An arginine stands out on this face of the target, a YceI family protein from an unclassified Brevundimonas. It is the only charged residue in a site otherwise made of alanines, larger nonpolar side chains and a glutamine.

Target sequence: MRWFAALMGAGLLAIAMAGPAGAVGDRWAVIGESSAITMSVRALGVTQTGRFGRWTGDIRFDPDAPEDAEVAITVRAASLTMRQAAVTERAVGPGFLDAERYPTIRFQLRELEPTAPGRYTARADVTVRDRTRPVTFPVTLSVDGGVARMRGGFVLDRADYGIGTQGAMNALVARQVRVDVALATRRAS

Starting minibinder, 64 residues: EISLDEILDKASKRKKIKKEDLKLFFFDGDDLSKKEIRKKLKKIFALLDDDDDDDDDVDDLFDD

All structures and effects on binding described here are computed, and none has been tested experimentally.

At the start, the binder's second helix presents D21, L24 and F25 to the target, flanked by loop residues I17 and F27, while its third helix contributes I44, L47 and L48. Each mutant is made from the working design, the best binder so far, and compared with it.

The first mutant is D21W/K40A. Binder D21 forms a salt bridge with target R90 and touches target M169, while K40, in helix 3, grazes target L44. With these mutations, the binder is predicted to rank far below the working design. No reliable bound structure emerges. Losing the charge pair is a plausible cause, though K40A may contribute.

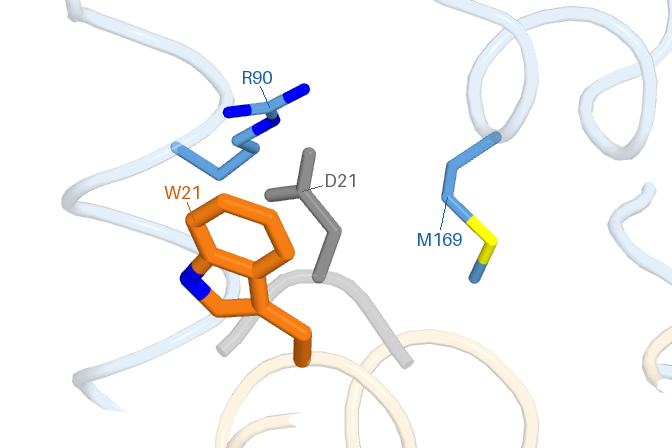
D21W beside target R90 and M169, with the old side chain in gray, the new one in orange and target residues in blue. Each close-up shows one of several predicted models, with close polar atoms joined by dashes; the text counts only contacts that most of the models share.

F27L/S33T changes two loop residues: F27 rests against target Q84, and S33 has no lasting contact. On this prediction, the pair would make binding stronger, and it joins the working design. L27 reaches target A86 as well as Q84. The smaller leucine may fit this edge better than a flat ring, although its effect is not separated from that of S33T.

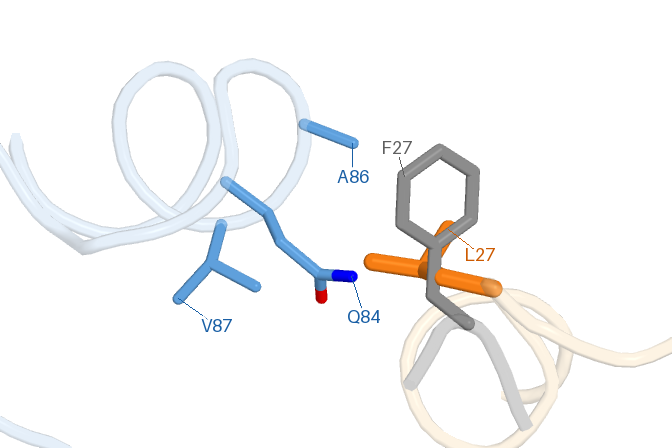
F27L with target Q84, A86 and V87.

In R14K/I17V, R14 lies in helix 1, off the interface, and I17 leans on target A168. In silico, these mutations should lower affinity sharply. V17 meets target M169 instead, as do binder L22 and L48, while binder L24 loses target V87. The packing rearranges, but which mutation drives this is unclear.

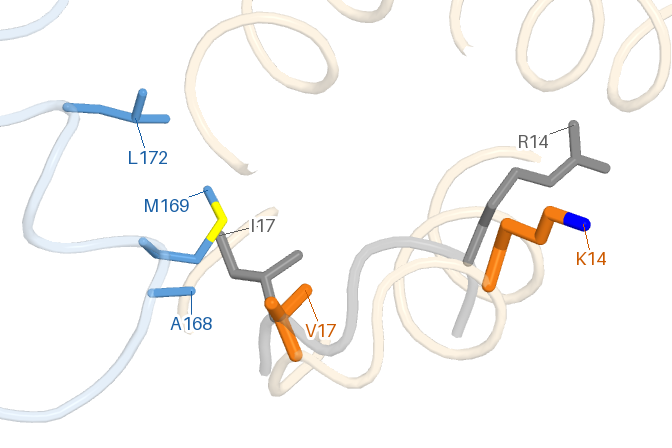
I17V and R14K, shown with target A168, M169 and L172.

K10R/S12A/I17V combines the same shortening beside target A168 with changes at two helix 1 positions that lack steady contacts. This set is predicted to strengthen binding, and all three mutations are kept. V17 stays on target A168, binder E20 gains a backbone hydrogen bond to target R90, and binder L24 reaches target M169. Valine is evidently acceptable here, which casts suspicion on R14K in the previous mutant. Alanine may steady helix 1, but no single mutation can take the credit.

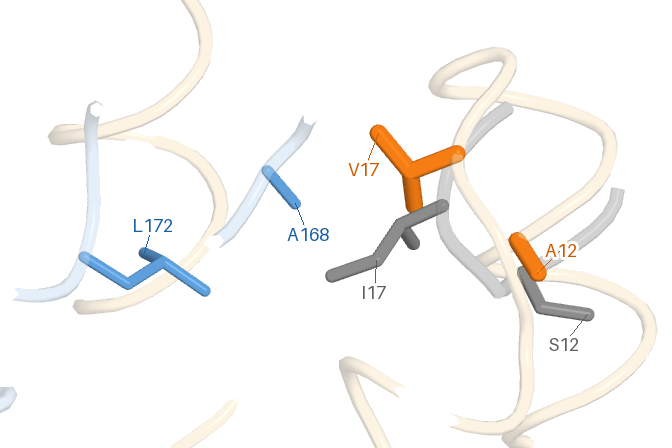
I17V and S12A, shown with target A168 and L172.

E20K/I44N alters E20, with its new bond to target R90, and I44, which nestles against target L44 and L172. The modeled binder grips the target far worse, with no dependable placement. Asparagine probably suits the nonpolar patch poorly, and lysine may repel the arginine.

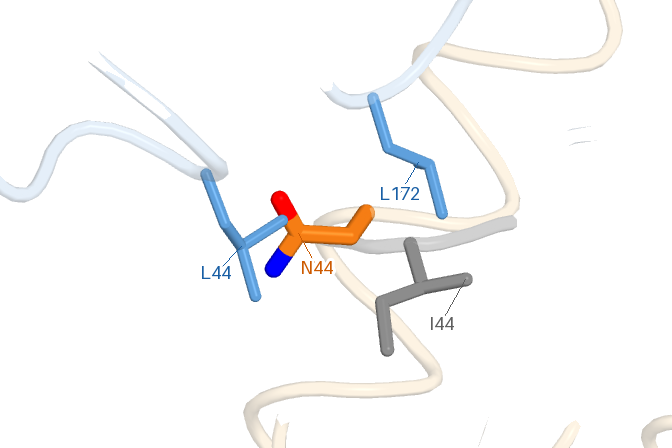
I44N overlaid on the working design's pose, with target L44 and L172.

L27I/K43I replaces the leucine touching target Q84 and A86 and a helix 3 lysine that brushes target L44. The predicted effect is much weaker binding. The complex is too uncertain for its contacts to explain why.

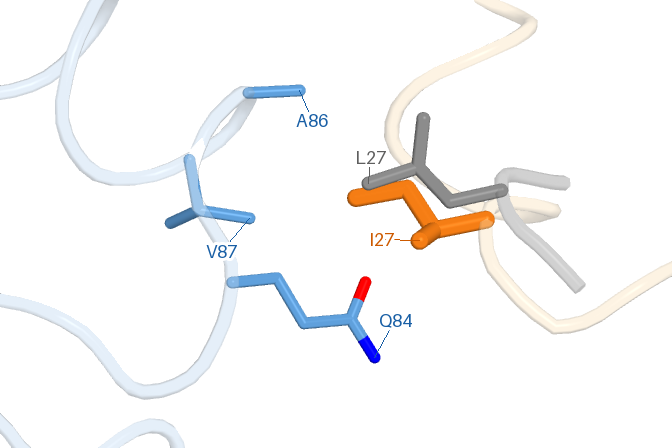
L27I with target Q84, A86 and V87.

E20S/K40E changes the hydrogen-bonding partner of target R90 and reverses the charge of K40, which now lies against target L44. This mutant is expected to rank far below the working design, and it finds no convincing pose. A backbone bond needs no particular side chain, but serine may loosen helix 2, and glutamate may pack less well than lysine's longer stem.

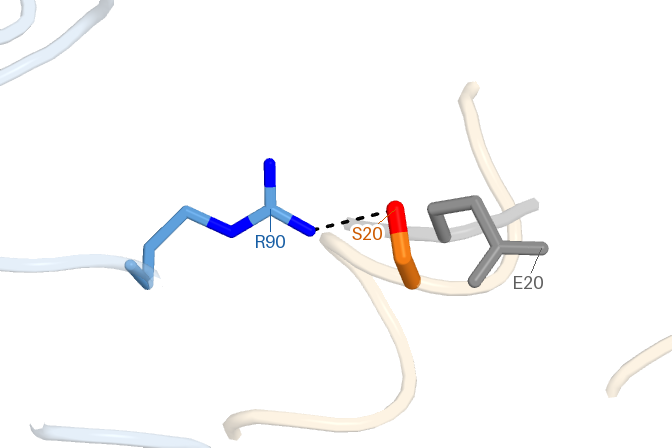
E20S beside target R90.

V17W/D21L enlarges the residue on target A168 and replaces the aspartate paired with target R90. On this prediction, binding would be far weaker. No trustworthy interface remains to inspect, but leucine cannot form a salt bridge, and tryptophan may crowd the loop.

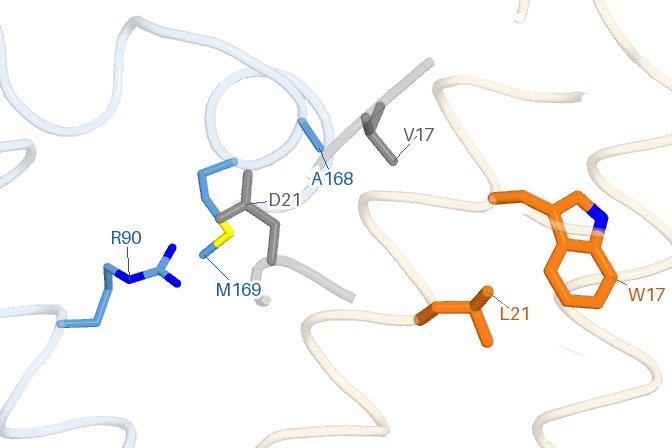
D21L and V17W overlaid on the working design's pose, with target R90, A168 and M169.

In E1S/L27I/L47K, E1 has no steady partner, L27 touches target Q84 and A86, and L47 sits on target L172. In silico, affinity should stay about the same, so the working design stands. I27 keeps only target Q84, K47 still meets target L172, and binder K40 leaves target L44. Isoleucine seems tolerable at 27, pointing toward K43I in the earlier loss, although opposing effects could cancel here.

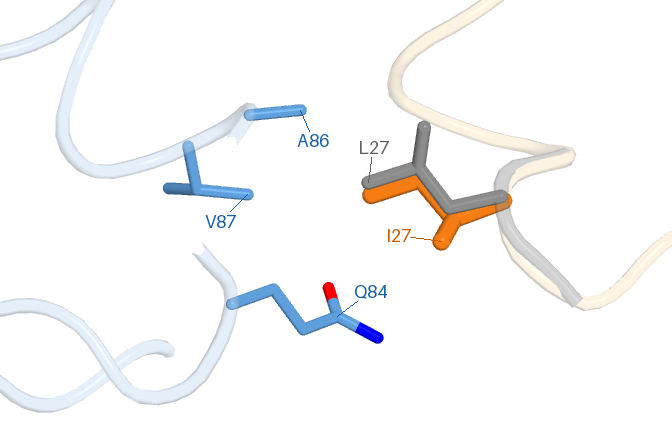
L27I near target Q84, A86 and V87.

E20Y/D21Q/L27F replaces both acidic residues beside target R90 and restores phenylalanine where leucine touches target Q84 and A86. The combination is predicted to weaken binding greatly and yields no credible pose. Since the starting design accommodates F27, the changes near the arginine are likelier causes. Glutamine can form hydrogen bonds but offers no negative charge.

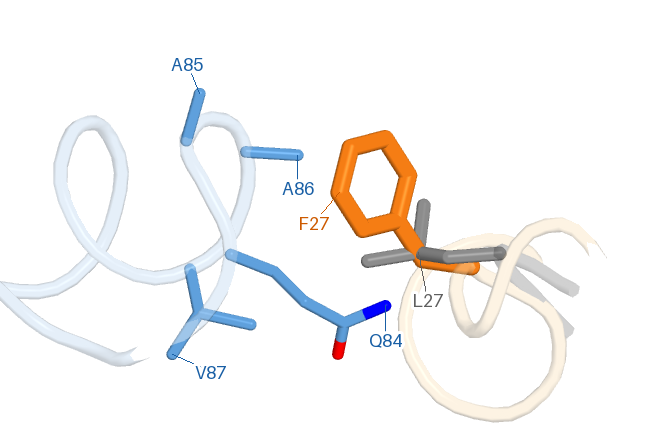
L27F overlaid on the working design's pose, with target Q84, A85, A86 and V87.

V17F/F25M changes the valine on target A168 and the ring lodged among target A43, L44, M169 and L172. This binder is expected to grip much worse, and its position is unresolved. Flexible methionine may fill that hollow less well than a rigid ring, or phenylalanine may be too bulky at 17.

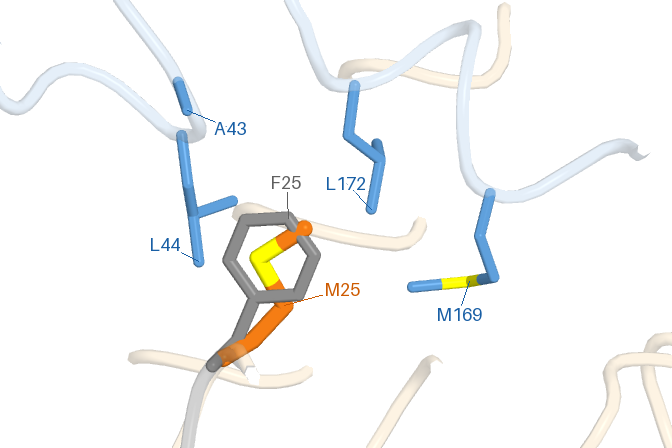
F25M among target A43, L44, M169 and L172.

E20L/L24S alters two neighbors of target R90, with L24 also covering target A86 and M169. The computed effect is a steep fall in binding strength. No clear complex forms in the model. Small, polar serine would leave leucine's nonpolar footprint unfilled, though losing the charge at 20 may also matter.

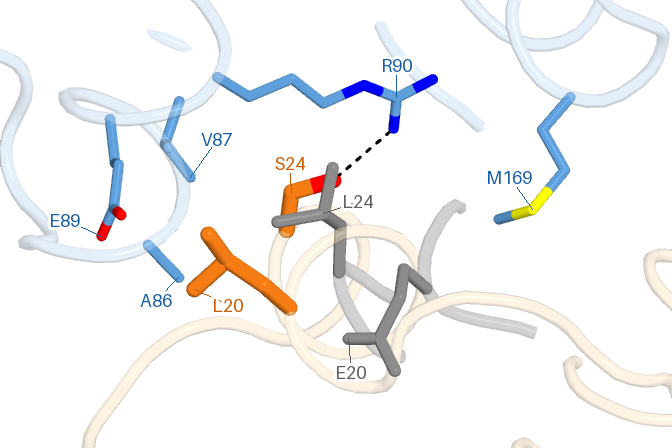
L24S and E20L with target A86, V87, E89, R90 and M169.

K43R/I44P changes adjacent helix 3 residues, one skimming target L44 and the other pressed against target L44 and L172. The mutant is predicted to rank far beneath the working design, with no reliable pose. Proline lacks the backbone hydrogen a helix uses, so it probably distorts this stretch.

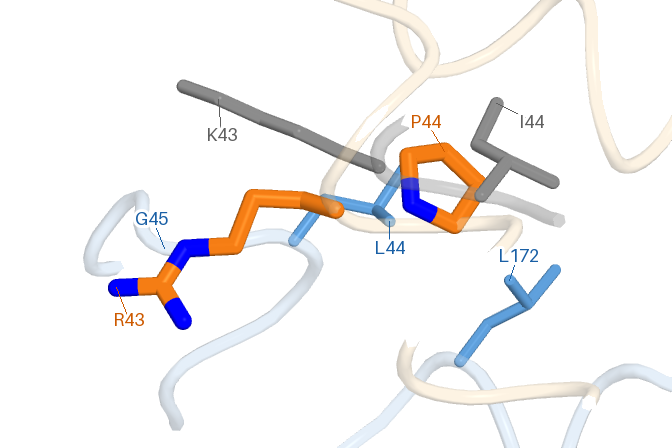
I44P and K43R with target L44, G45 and L172.

F25Y/L48F adds a hydroxyl to the ring among target A43, L44, M169 and L172, and enlarges the leucine on target A168 and L172. On this prediction, binding would be much weaker. Y25 hydrogen-bonds to the backbone of target M169 but loses target A43, and F48 trades target L172 for M169. Binder V17 moves from target A168 to M169, which binder L22 joins and L24 leaves, and the bond from E20 to target R90 disappears. One new hydrogen bond apparently cannot repay so much disturbed packing.

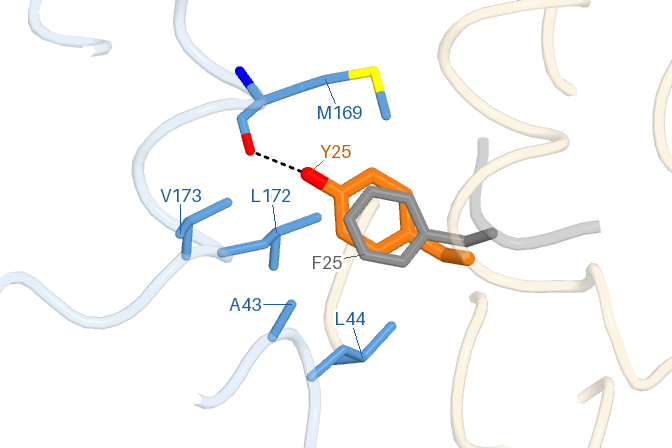
F25Y with target A43, L44, M169, L172 and V173.

L47K/D57Q revisits the leucine on target L172 and neutralizes a helix 4 aspartate with no steady target contact. The pair is predicted to strengthen binding and enters the working design. K47 still touches target L172, presumably through its hydrocarbon stem, and Q57 stays off the interface, so contacts do not explain the gain. Both mutations might ease repulsion within the binder's very acidic C-terminal region.

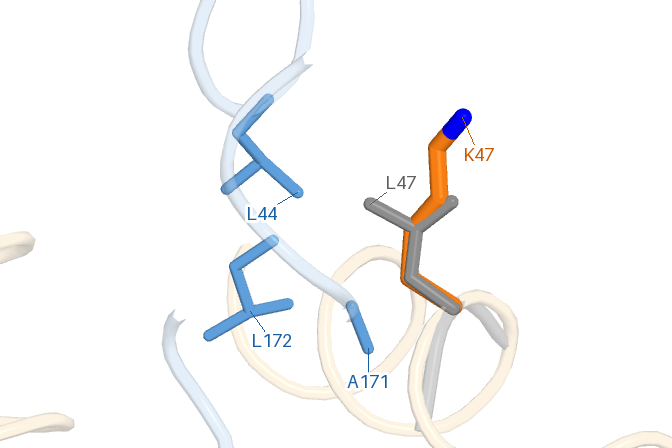
L47K with target L44, A171 and L172.

L24Y/K47D replaces the leucine against target A86, R90 and M169 and the lysine on target L172. The modeled grip is far worse, and no pose is convincing. Tyrosine may be too large for its slot, while aspartate lacks the nonpolar reach that leucine and lysine share.

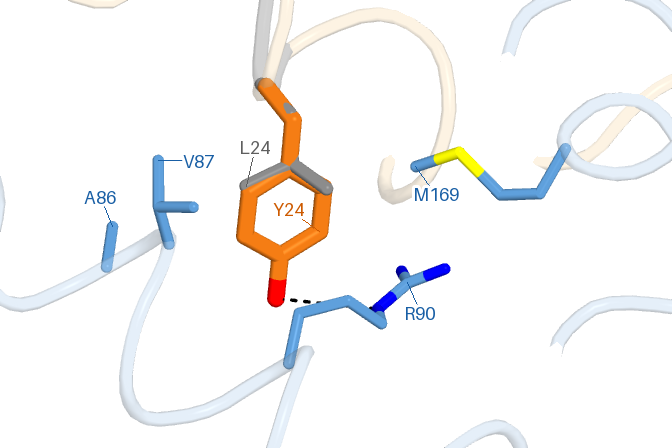
L24Y with target A86, V87, R90 and M169.

E20A/D21P/D28E removes both acids beside target R90 and lengthens a loop residue with no lasting contact. In silico, affinity should drop a long way. The binder shifts: A20 just brushes target A86, P21 touches target R90 and M169 without a salt bridge, and E28 takes over target Q84 from L27. Packing around target M169 also reshuffles. The lost charge pair and a proline in helix 2 are both plausible causes.

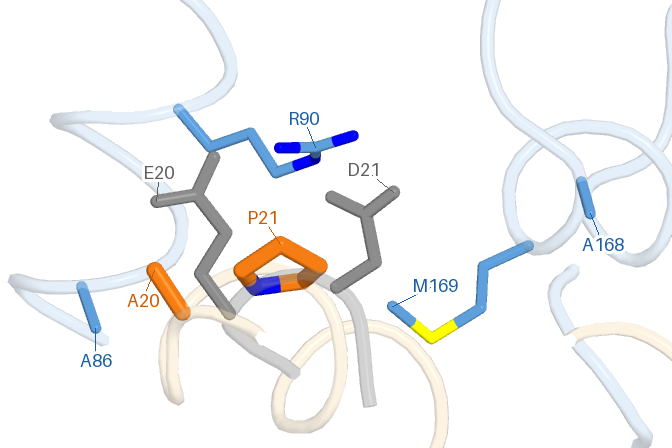
D21P and E20A with target A86, R90, A168 and M169.

The best design overall carries K10R/S12A/I17V/F27L/S33T/L47K/D57Q. It is predicted to bind far better than the starting design, with a confidently modeled interface.

Final sequence: EISLDEILDRAAKRKKVKKEDLKLFFLDGDDLTKKEIRKKLKKIFAKLDDDDDDDDQVDDLFDD

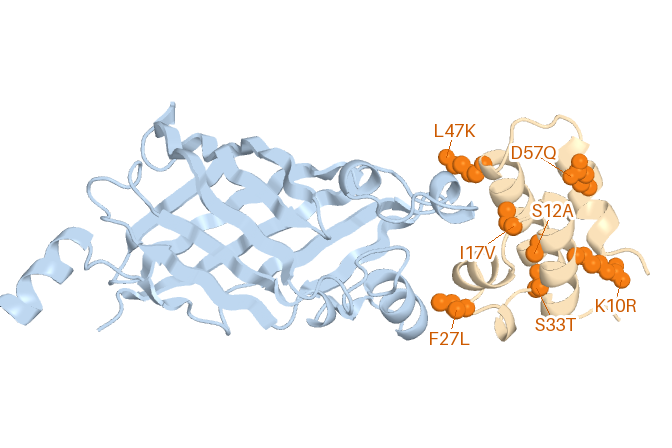
The final complex, with the target in pale blue, the binder in pale orange and side chains that differ from the start as orange spheres.

The predictions favor a snug nonpolar interface with an acid facing target R90. In binder helix 2, that means D21 for the salt bridge, E20 with its backbone hydrogen bond, L24 across target A86, R90 and M169, and F25 among target A43, L44, M169 and L172. In helix 3, they favor aliphatic I44 and L48 over target L44, A168 and L172, bordered by long-stemmed lysines at 40, 43 and 47. In the binder's loops, they favor modest nonpolar side chains, with valine at 17 and leucine at 27.

Because the mutations come in groups, the cautions are inferences. The predictions argue against removing the acids at binder positions 20 and 21, placing aromatic rings at 17, 24 or 48, replacing the phenylalanine at 25, using small polar residues at 24 or 44, and putting proline in either contact helix.